Mutations at the Interface of a Minibinder and a NUDIX Hydrolase

The site on this Streptomyces NUDIX hydrolase posed a problem of mixed chemistry. Nonpolar side chains on its strands lay beside an arginine and loop backbone, so a helical partner had to cover greasy surface while accommodating nearby polar groups. The partner was a 74-residue minibinder. All structures and all changes in binding were predicted by computation, and none was checked by measurement.

Target sequence: MTPALARVELLVWRPANPRDPGDLAAGWPEVLQVRAGASPWRLPGVALRAGEPVRAAAARVAYAVGLTLPARTRVLSAHRQPDTSGGPVRLTLVVDGGWVVAFEVPRSAEELVPCRCQPTTHRRRWAHAETADPATLDALRAALSHPAREESQPR

Starting binder: GLEKILKEHLKVLKQMAKEDRDEVIEFVRELLIDYIEENREEYSDMDDEDIEGFADKKIEDMKEELAIYDKENQ

Predicted structure:
């Protein structure tokens, strides 16, 4: 069995100005983060399986958080991220999960909601983008740089 | 180093669906350029055009290795 060398993460964001998601004068968007147990908060994601298309992995993440992916797959950034459990360094691909207006996934940033992918001890929150790590900010800047942004839809 | 970056990402690319490789290859190209710029003392005889050409050549070599791998694993 070949160990997974890549991870697909989904950027799901909540703009400060839902009428104009790219309007940073209203403030930076919030981003969806998850945590299992005592692990650091991070974007929701899964290990990419051998031969699995990136969109298929992104769809698994979207299903787990209760969203439908935008029609078009956009890889916003790639970075190398050490596994906090002491595993090998792996490539992380951040895919645009789209933006939401008043969608609560989870209902509150601190609410414990079982994830369909890991139904125990999984927590979810909306985090202010400025407190996110540099890789998340790079991905968000990429998502904001296009004239039109696809809205993520609830399942 | 450069060789480590190429080796690690070649392993990733071999496991990926072929349709997703181009985006990762472009990110690897950017990583090579960034590495050379961060280690300019080691590469002091290159101007910016040389750096991009050098990265392009390394990427071409990596693509050739991928093609050989794909043919052998059809």

At the outset, the binder's first helix laid H9 and V12 against target L91, with V12 also touching target L5 and E8 pairing with target R80. Its second helix set D20 against target P53 and V54, V24 against target L93, and F27 along target residues 75 to 78. Each round mutated the working design, the best so far, and was judged against it.

Round 1. The binder was modified through M16I+E23F, and its predicted affinity fell. Loop residue 16, previously a glancing contact, settled against target L93, while F23 in the second helix extended its reach from target V75 to S77 and A78. However, the binder shifted, and its Q15 and D20 lost hydrogen bonds to the target backbone. The added nonpolar contact apparently did not compensate, though neither mutation could be blamed alone.

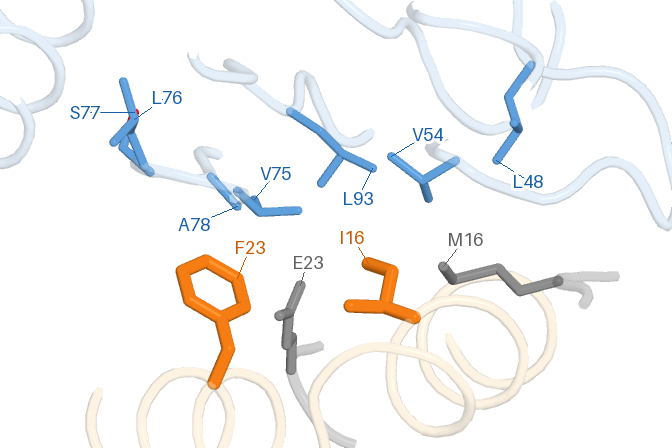
M16I+E23F near target V75, S77, A78 and L93, with old side chains in gray, new ones in orange and target residues in blue. Only one of the repeated predictions is pictured each time, with dashes for its possible hydrogen bonds; the text counts only contacts that most of the models share.

Round 2. The change was D20E, and the modelled hold was neither tighter nor looser. The aspartate had hydrogen-bonded to the backbone of target V54; the longer glutamate lay against target V75 in a shifted pose. Binder E8 lost its salt bridge, but Q15 exchanged its bond to target G51 for bonds to the backbone of target R49 and E52. Gains and losses seemingly balanced, and D20 was retained.

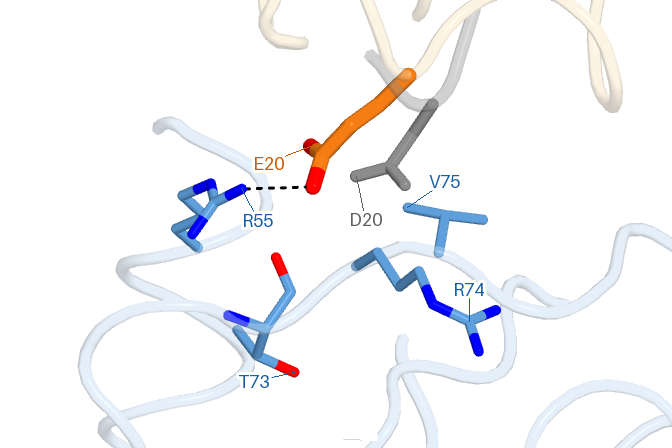
D20E near target R74 and V75, with the old binder superimposed on the new pose.

Round 3. The mutation V12R was computed to be unfavorable for binding. The arginine hydrogen-bonded to the backbone of target L5 and V89 but gave up the valine's contact with target L91. Polar bonds, which must compete with water, were probably a poor exchange for a compact side chain between two leucines.

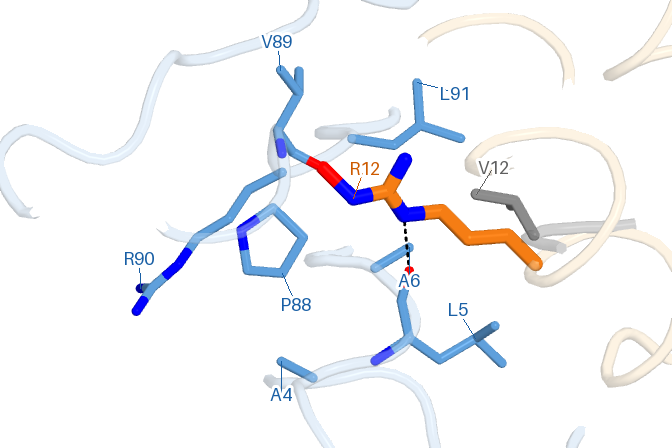
V12R among target L5, V89 and L91.

Round 4. For the V12L+F27N variant, the predicted strength of binding shrank greatly. No reliable binding arrangement emerged, so new contacts could not be described. The pair altered the side chain bridging target L5 and L91 and replaced the ring along the target strand with a small amide. Either could have been responsible.

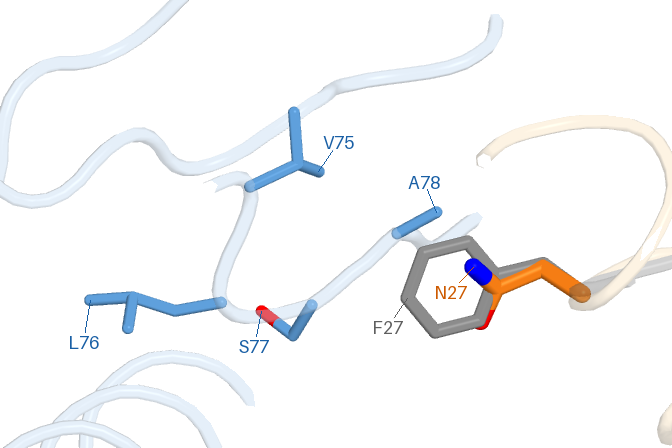
F27N beside target V75 to A78, with the variant placed on the earlier pose.

Round 5. With V12I+F54L, the binder's predicted affinity rose, and this variant became the working design. I12 kept both target leucines, L5 and L91, adding a carbon while preserving valine's branch next to the backbone. Binder V24 and F27 gained contact with target L91 as H9 lost it, and F27 left target V75 and S77. Binder position 54, in the third helix, had no lasting target contact before or after. A fuller fit at 12 was plausible, but an indirect effect of F54L could not be excluded.

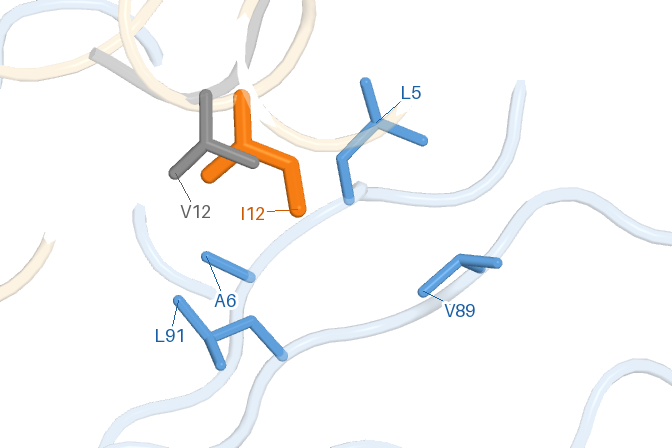
V12I beside target L5 and L91.

Round 6. The change was V24K+L31M, and the predicted hold was far looser. In the second helix, V24 had rested on target L91 and L93, and L31 against target R80. The variant could not be placed with confidence. Burying a lysine charge against leucines would be costly, although the methionine's share was unknown.

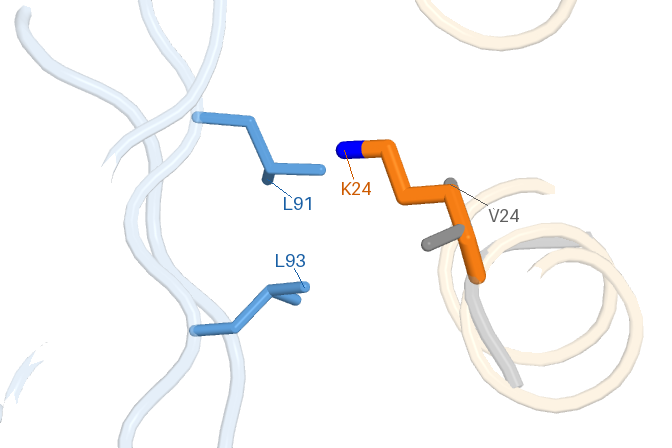
V24K beside target L91 and L93, with the variant placed on the earlier pose.

Round 7. The pair D20S+E23L was computed to be strongly unfavorable. S20 lay against target V75, without the aspartate's bond to target V54, and L23 spread from target V75 to L76 and S77. In the shifted pose, binder E8 also lost its salt bridge to target R80. As in round 1, broader nonpolar contact at 23 accompanied a setback, again without being isolated as its cause.

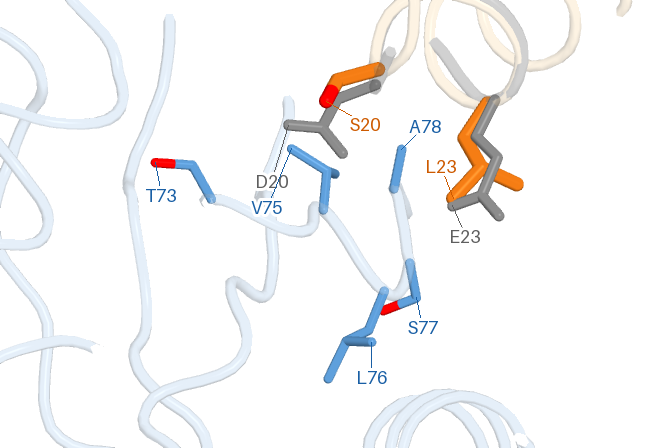
D20S+E23L near target V75, L76 and S77, with the old binder superimposed on the new pose.

Round 8. For the F27H variant, the predicted strength of binding persisted about unchanged. Phenylalanine had touched target A78, H79 and L91; histidine lay on target V75, S77 and A78 and hydrogen-bonded to the V75 backbone, as binder E23 now did too. A flat ring with polar bonding apparently made up for the lost hydrophobic contact. With no clear gain, F27 stayed.

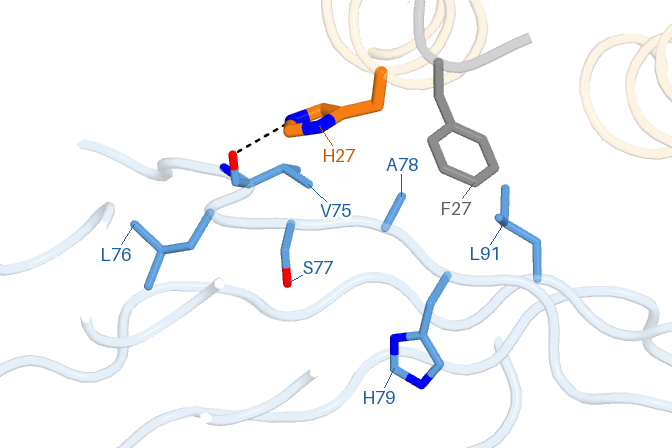
F27H beside target V75, S77, A78 and L91.

Round 9. The binder was modified through E8D+D20M, and its predicted affinity fell steeply. No dependable model of the complex resulted. Shortening E8 could have pulled its charge away from target R80, and methionine could not reproduce D20's bond to target V54. Round 2 had tolerated disturbance of both links, so their loss alone was an incomplete explanation.

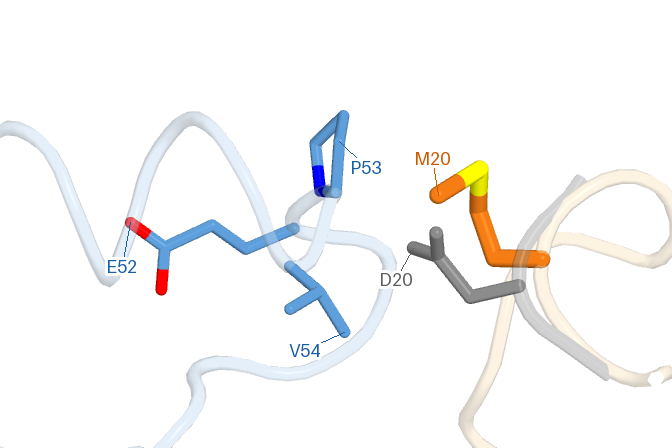
D20M near target P53 and V54, with the variant placed on the earlier pose.

Round 10. Under the change M16L+F27M, the modelled hold became much looser. The binder took a different pose, with residue 16 moving from target L48 to V75. M27 touched the same target residues as the phenylalanine, A78, H79 and L91. A flexible chain may have filled that space less well than a ring, or the loop mutation may have driven the rearrangement.

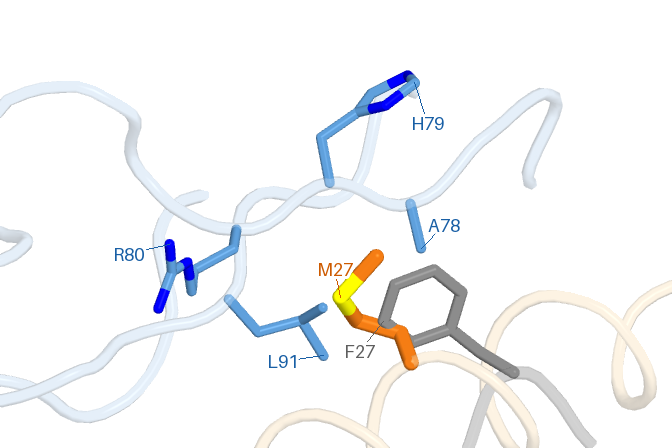
F27M beside target A78, H79 and L91.

Round 11. The mutation F27L was computed to be highly unfavorable. Leucine kept only target A78, losing H79 and L91, while binder M16 and V24 lost target L48 and L93, respectively. Since histidine had been tolerated, ring shape appeared to matter more here than hydrophobicity alone.

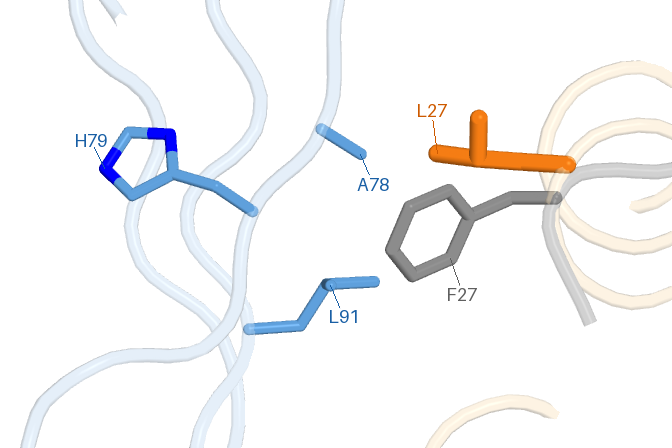
F27L beside target A78, H79 and L91.

Round 12. For the K11E variant, the predicted strength of binding shrank. The lysine, in the first helix, had only grazed target L5, and the glutamate made no persistent contact. Contacts did not explain the result, though the charge reversal may have acted at a distance.

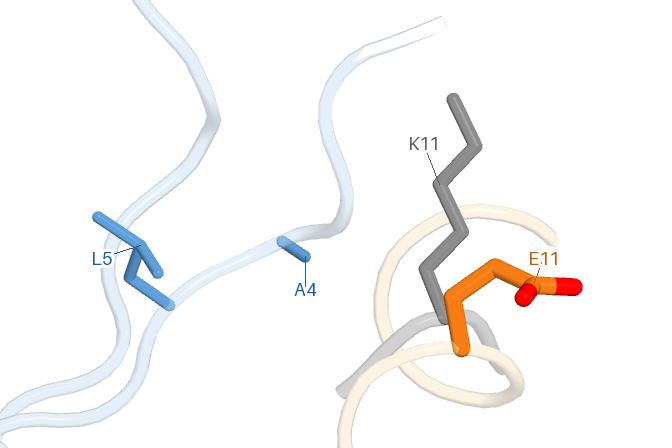
K11E near target A4 and L5.

Round 13. With I5L, the binder's predicted affinity rose, and the mutation joined the working design. In the first helix, isoleucine had merely brushed target R80, whereas leucine rested against it. Binder H9 regained target L91 as V24 and F27 left it, and E23 bonded to the backbone of target V75. Leucine branches farther from the backbone and suits helices well, which may have helped it meet the arginine's long side chain.

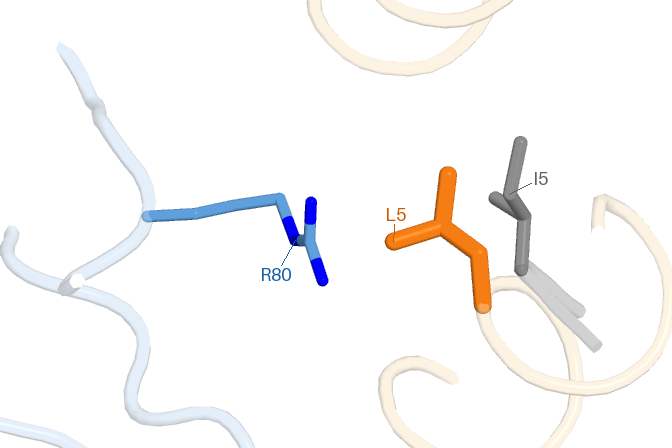
I5L beside target R80.

Round 14. The change was H9N+A17D, and the predicted hold was far looser. Histidine had lain against target R80 and L91, but asparagine only skimmed L91. In the binder's loop, residue 17 left target P53 for a faint contact with R55. The pose shifted, and binder L5 lost target R80. Both mutations put small polar groups at packing positions, a likely cost that could not be divided between them.

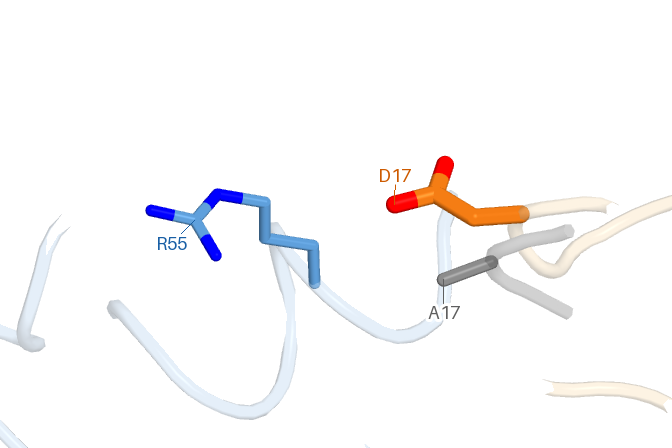
A17D near target R55, with the old binder superimposed on the new pose.

Round 15. The mutation E23H was computed to be unfavorable. Histidine extended the contact from target V75 to L76 and S77 and moved the backbone hydrogen bond from V75 to L76. The binder shifted, with its L5 losing target R80 and its H9 losing target L91. As with phenylalanine and leucine here, wider contact along the strand may have come at the expense of the overall fit.

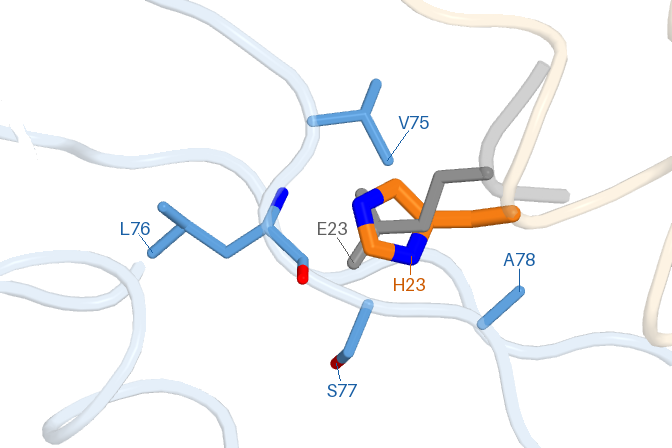
E23H beside target V75, L76 and S77, with the old binder superimposed on the new pose.

Round 16. For the I12L+A17E variant, the predicted strength of binding shrank sharply. L12 kept target L91 but lost target L5, and E17 lay against target R55 instead of P53. In the shifted pose, binder D20 lost its bond to target V54. Leucine at 12 and an acid at 17 had each appeared in an earlier poor variant, but neither was tested alone.

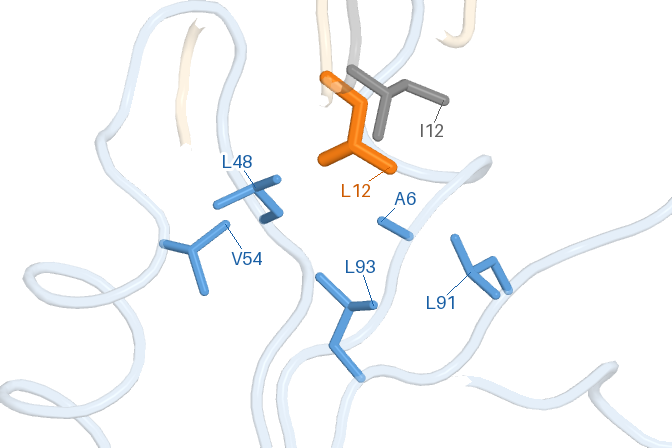
I12L near target A6, L91 and L93, with the old binder superimposed on the new pose.

Round 17. The binder was modified through I12F, and its predicted affinity fell steeply. The ring kept target L5 and L91 and added A6 and R90, while binder H9 lost target L91. Despite the wider contact, phenylalanine was probably too bulky for a space that suited valine and isoleucine.

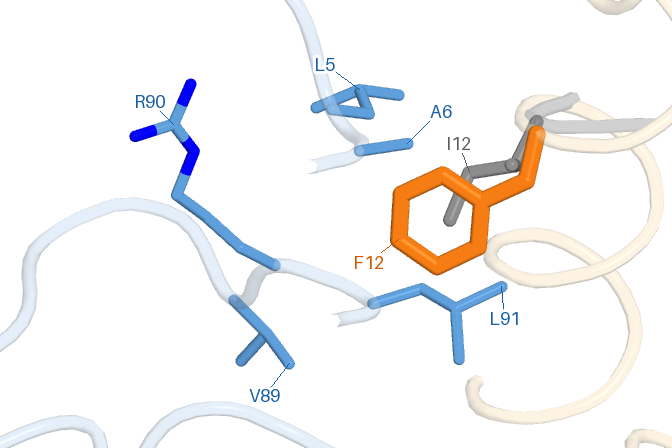
I12F among target L5, A6, R90 and L91.

Round 18. The change was H9F, the modelled hold was tighter, and the mutation was adopted. Histidine had rested on target R80 and L91, yet phenylalanine touched both only lightly, so the contacts did not account for the gain. A nonpolar ring may have been easier to shield from water, or may have steadied the binder itself.

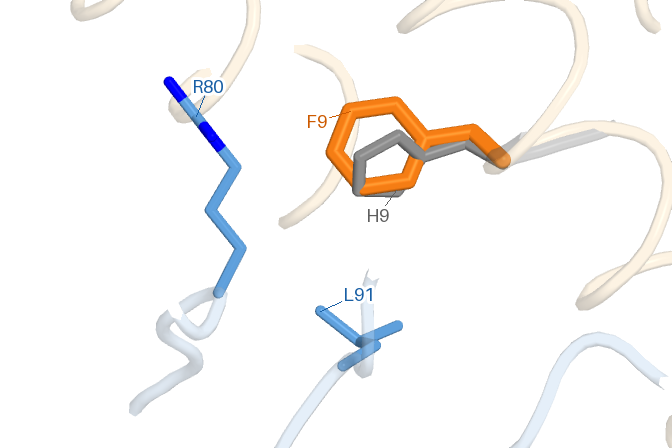
H9F beside target R80 and L91.

The best design carried I5L+H9F+V12I+F54L and was predicted to bind far better than the starting binder, with a confidently modelled interface. In that model, binder K4 formed a salt bridge with target D83, and binder E38, rather than E8, paired with target R80.

Final binder: GLEKLLKEFLKILKQMAKEDRDEVIEFVRELLIDYIEENREEYSDMDDEDIEGLADKKIEDMKEELAIYDKENQ

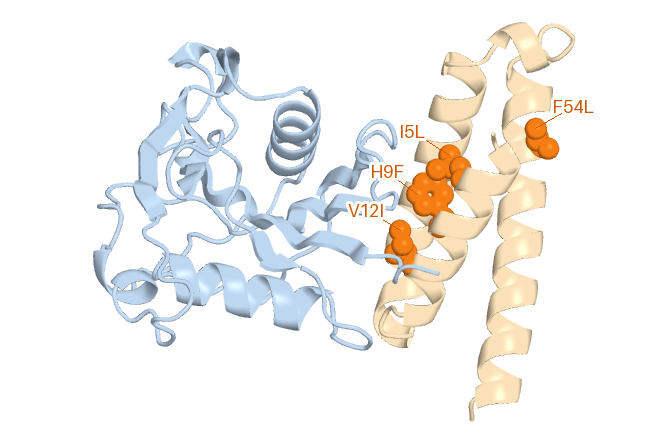
The final complex, with the target in pale blue, the binder in pale orange and side chains that differ from the start as orange spheres.

The predictions favored a compact nonpolar center on the binder: isoleucine or valine at 12 between target L5 and L91, and a flat ring at 27 along target V75 to A78, either phenylalanine or histidine. Valine at 24 covered target L93, though it was never varied alone. Near target R80, they favored leucine at binder position 5 and phenylalanine at 9.

Around this center, the favored binder kept A17 against target P53, Q15 bonded backbone to backbone with target G51, and acids at 20 and 23 bonded to the backbone of target V54 and V75. Glutamate served about as well as aspartate at 20. The predictions argued against arginine or phenylalanine at binder position 12, leucine at 27, histidine at 23 and glutamate at 11. Evidence against lysine at 24 and acids at 17 came only from paired mutations. Throughout, side chains that matched the shape of the site tended to fare better in the models than those that simply touched more of it.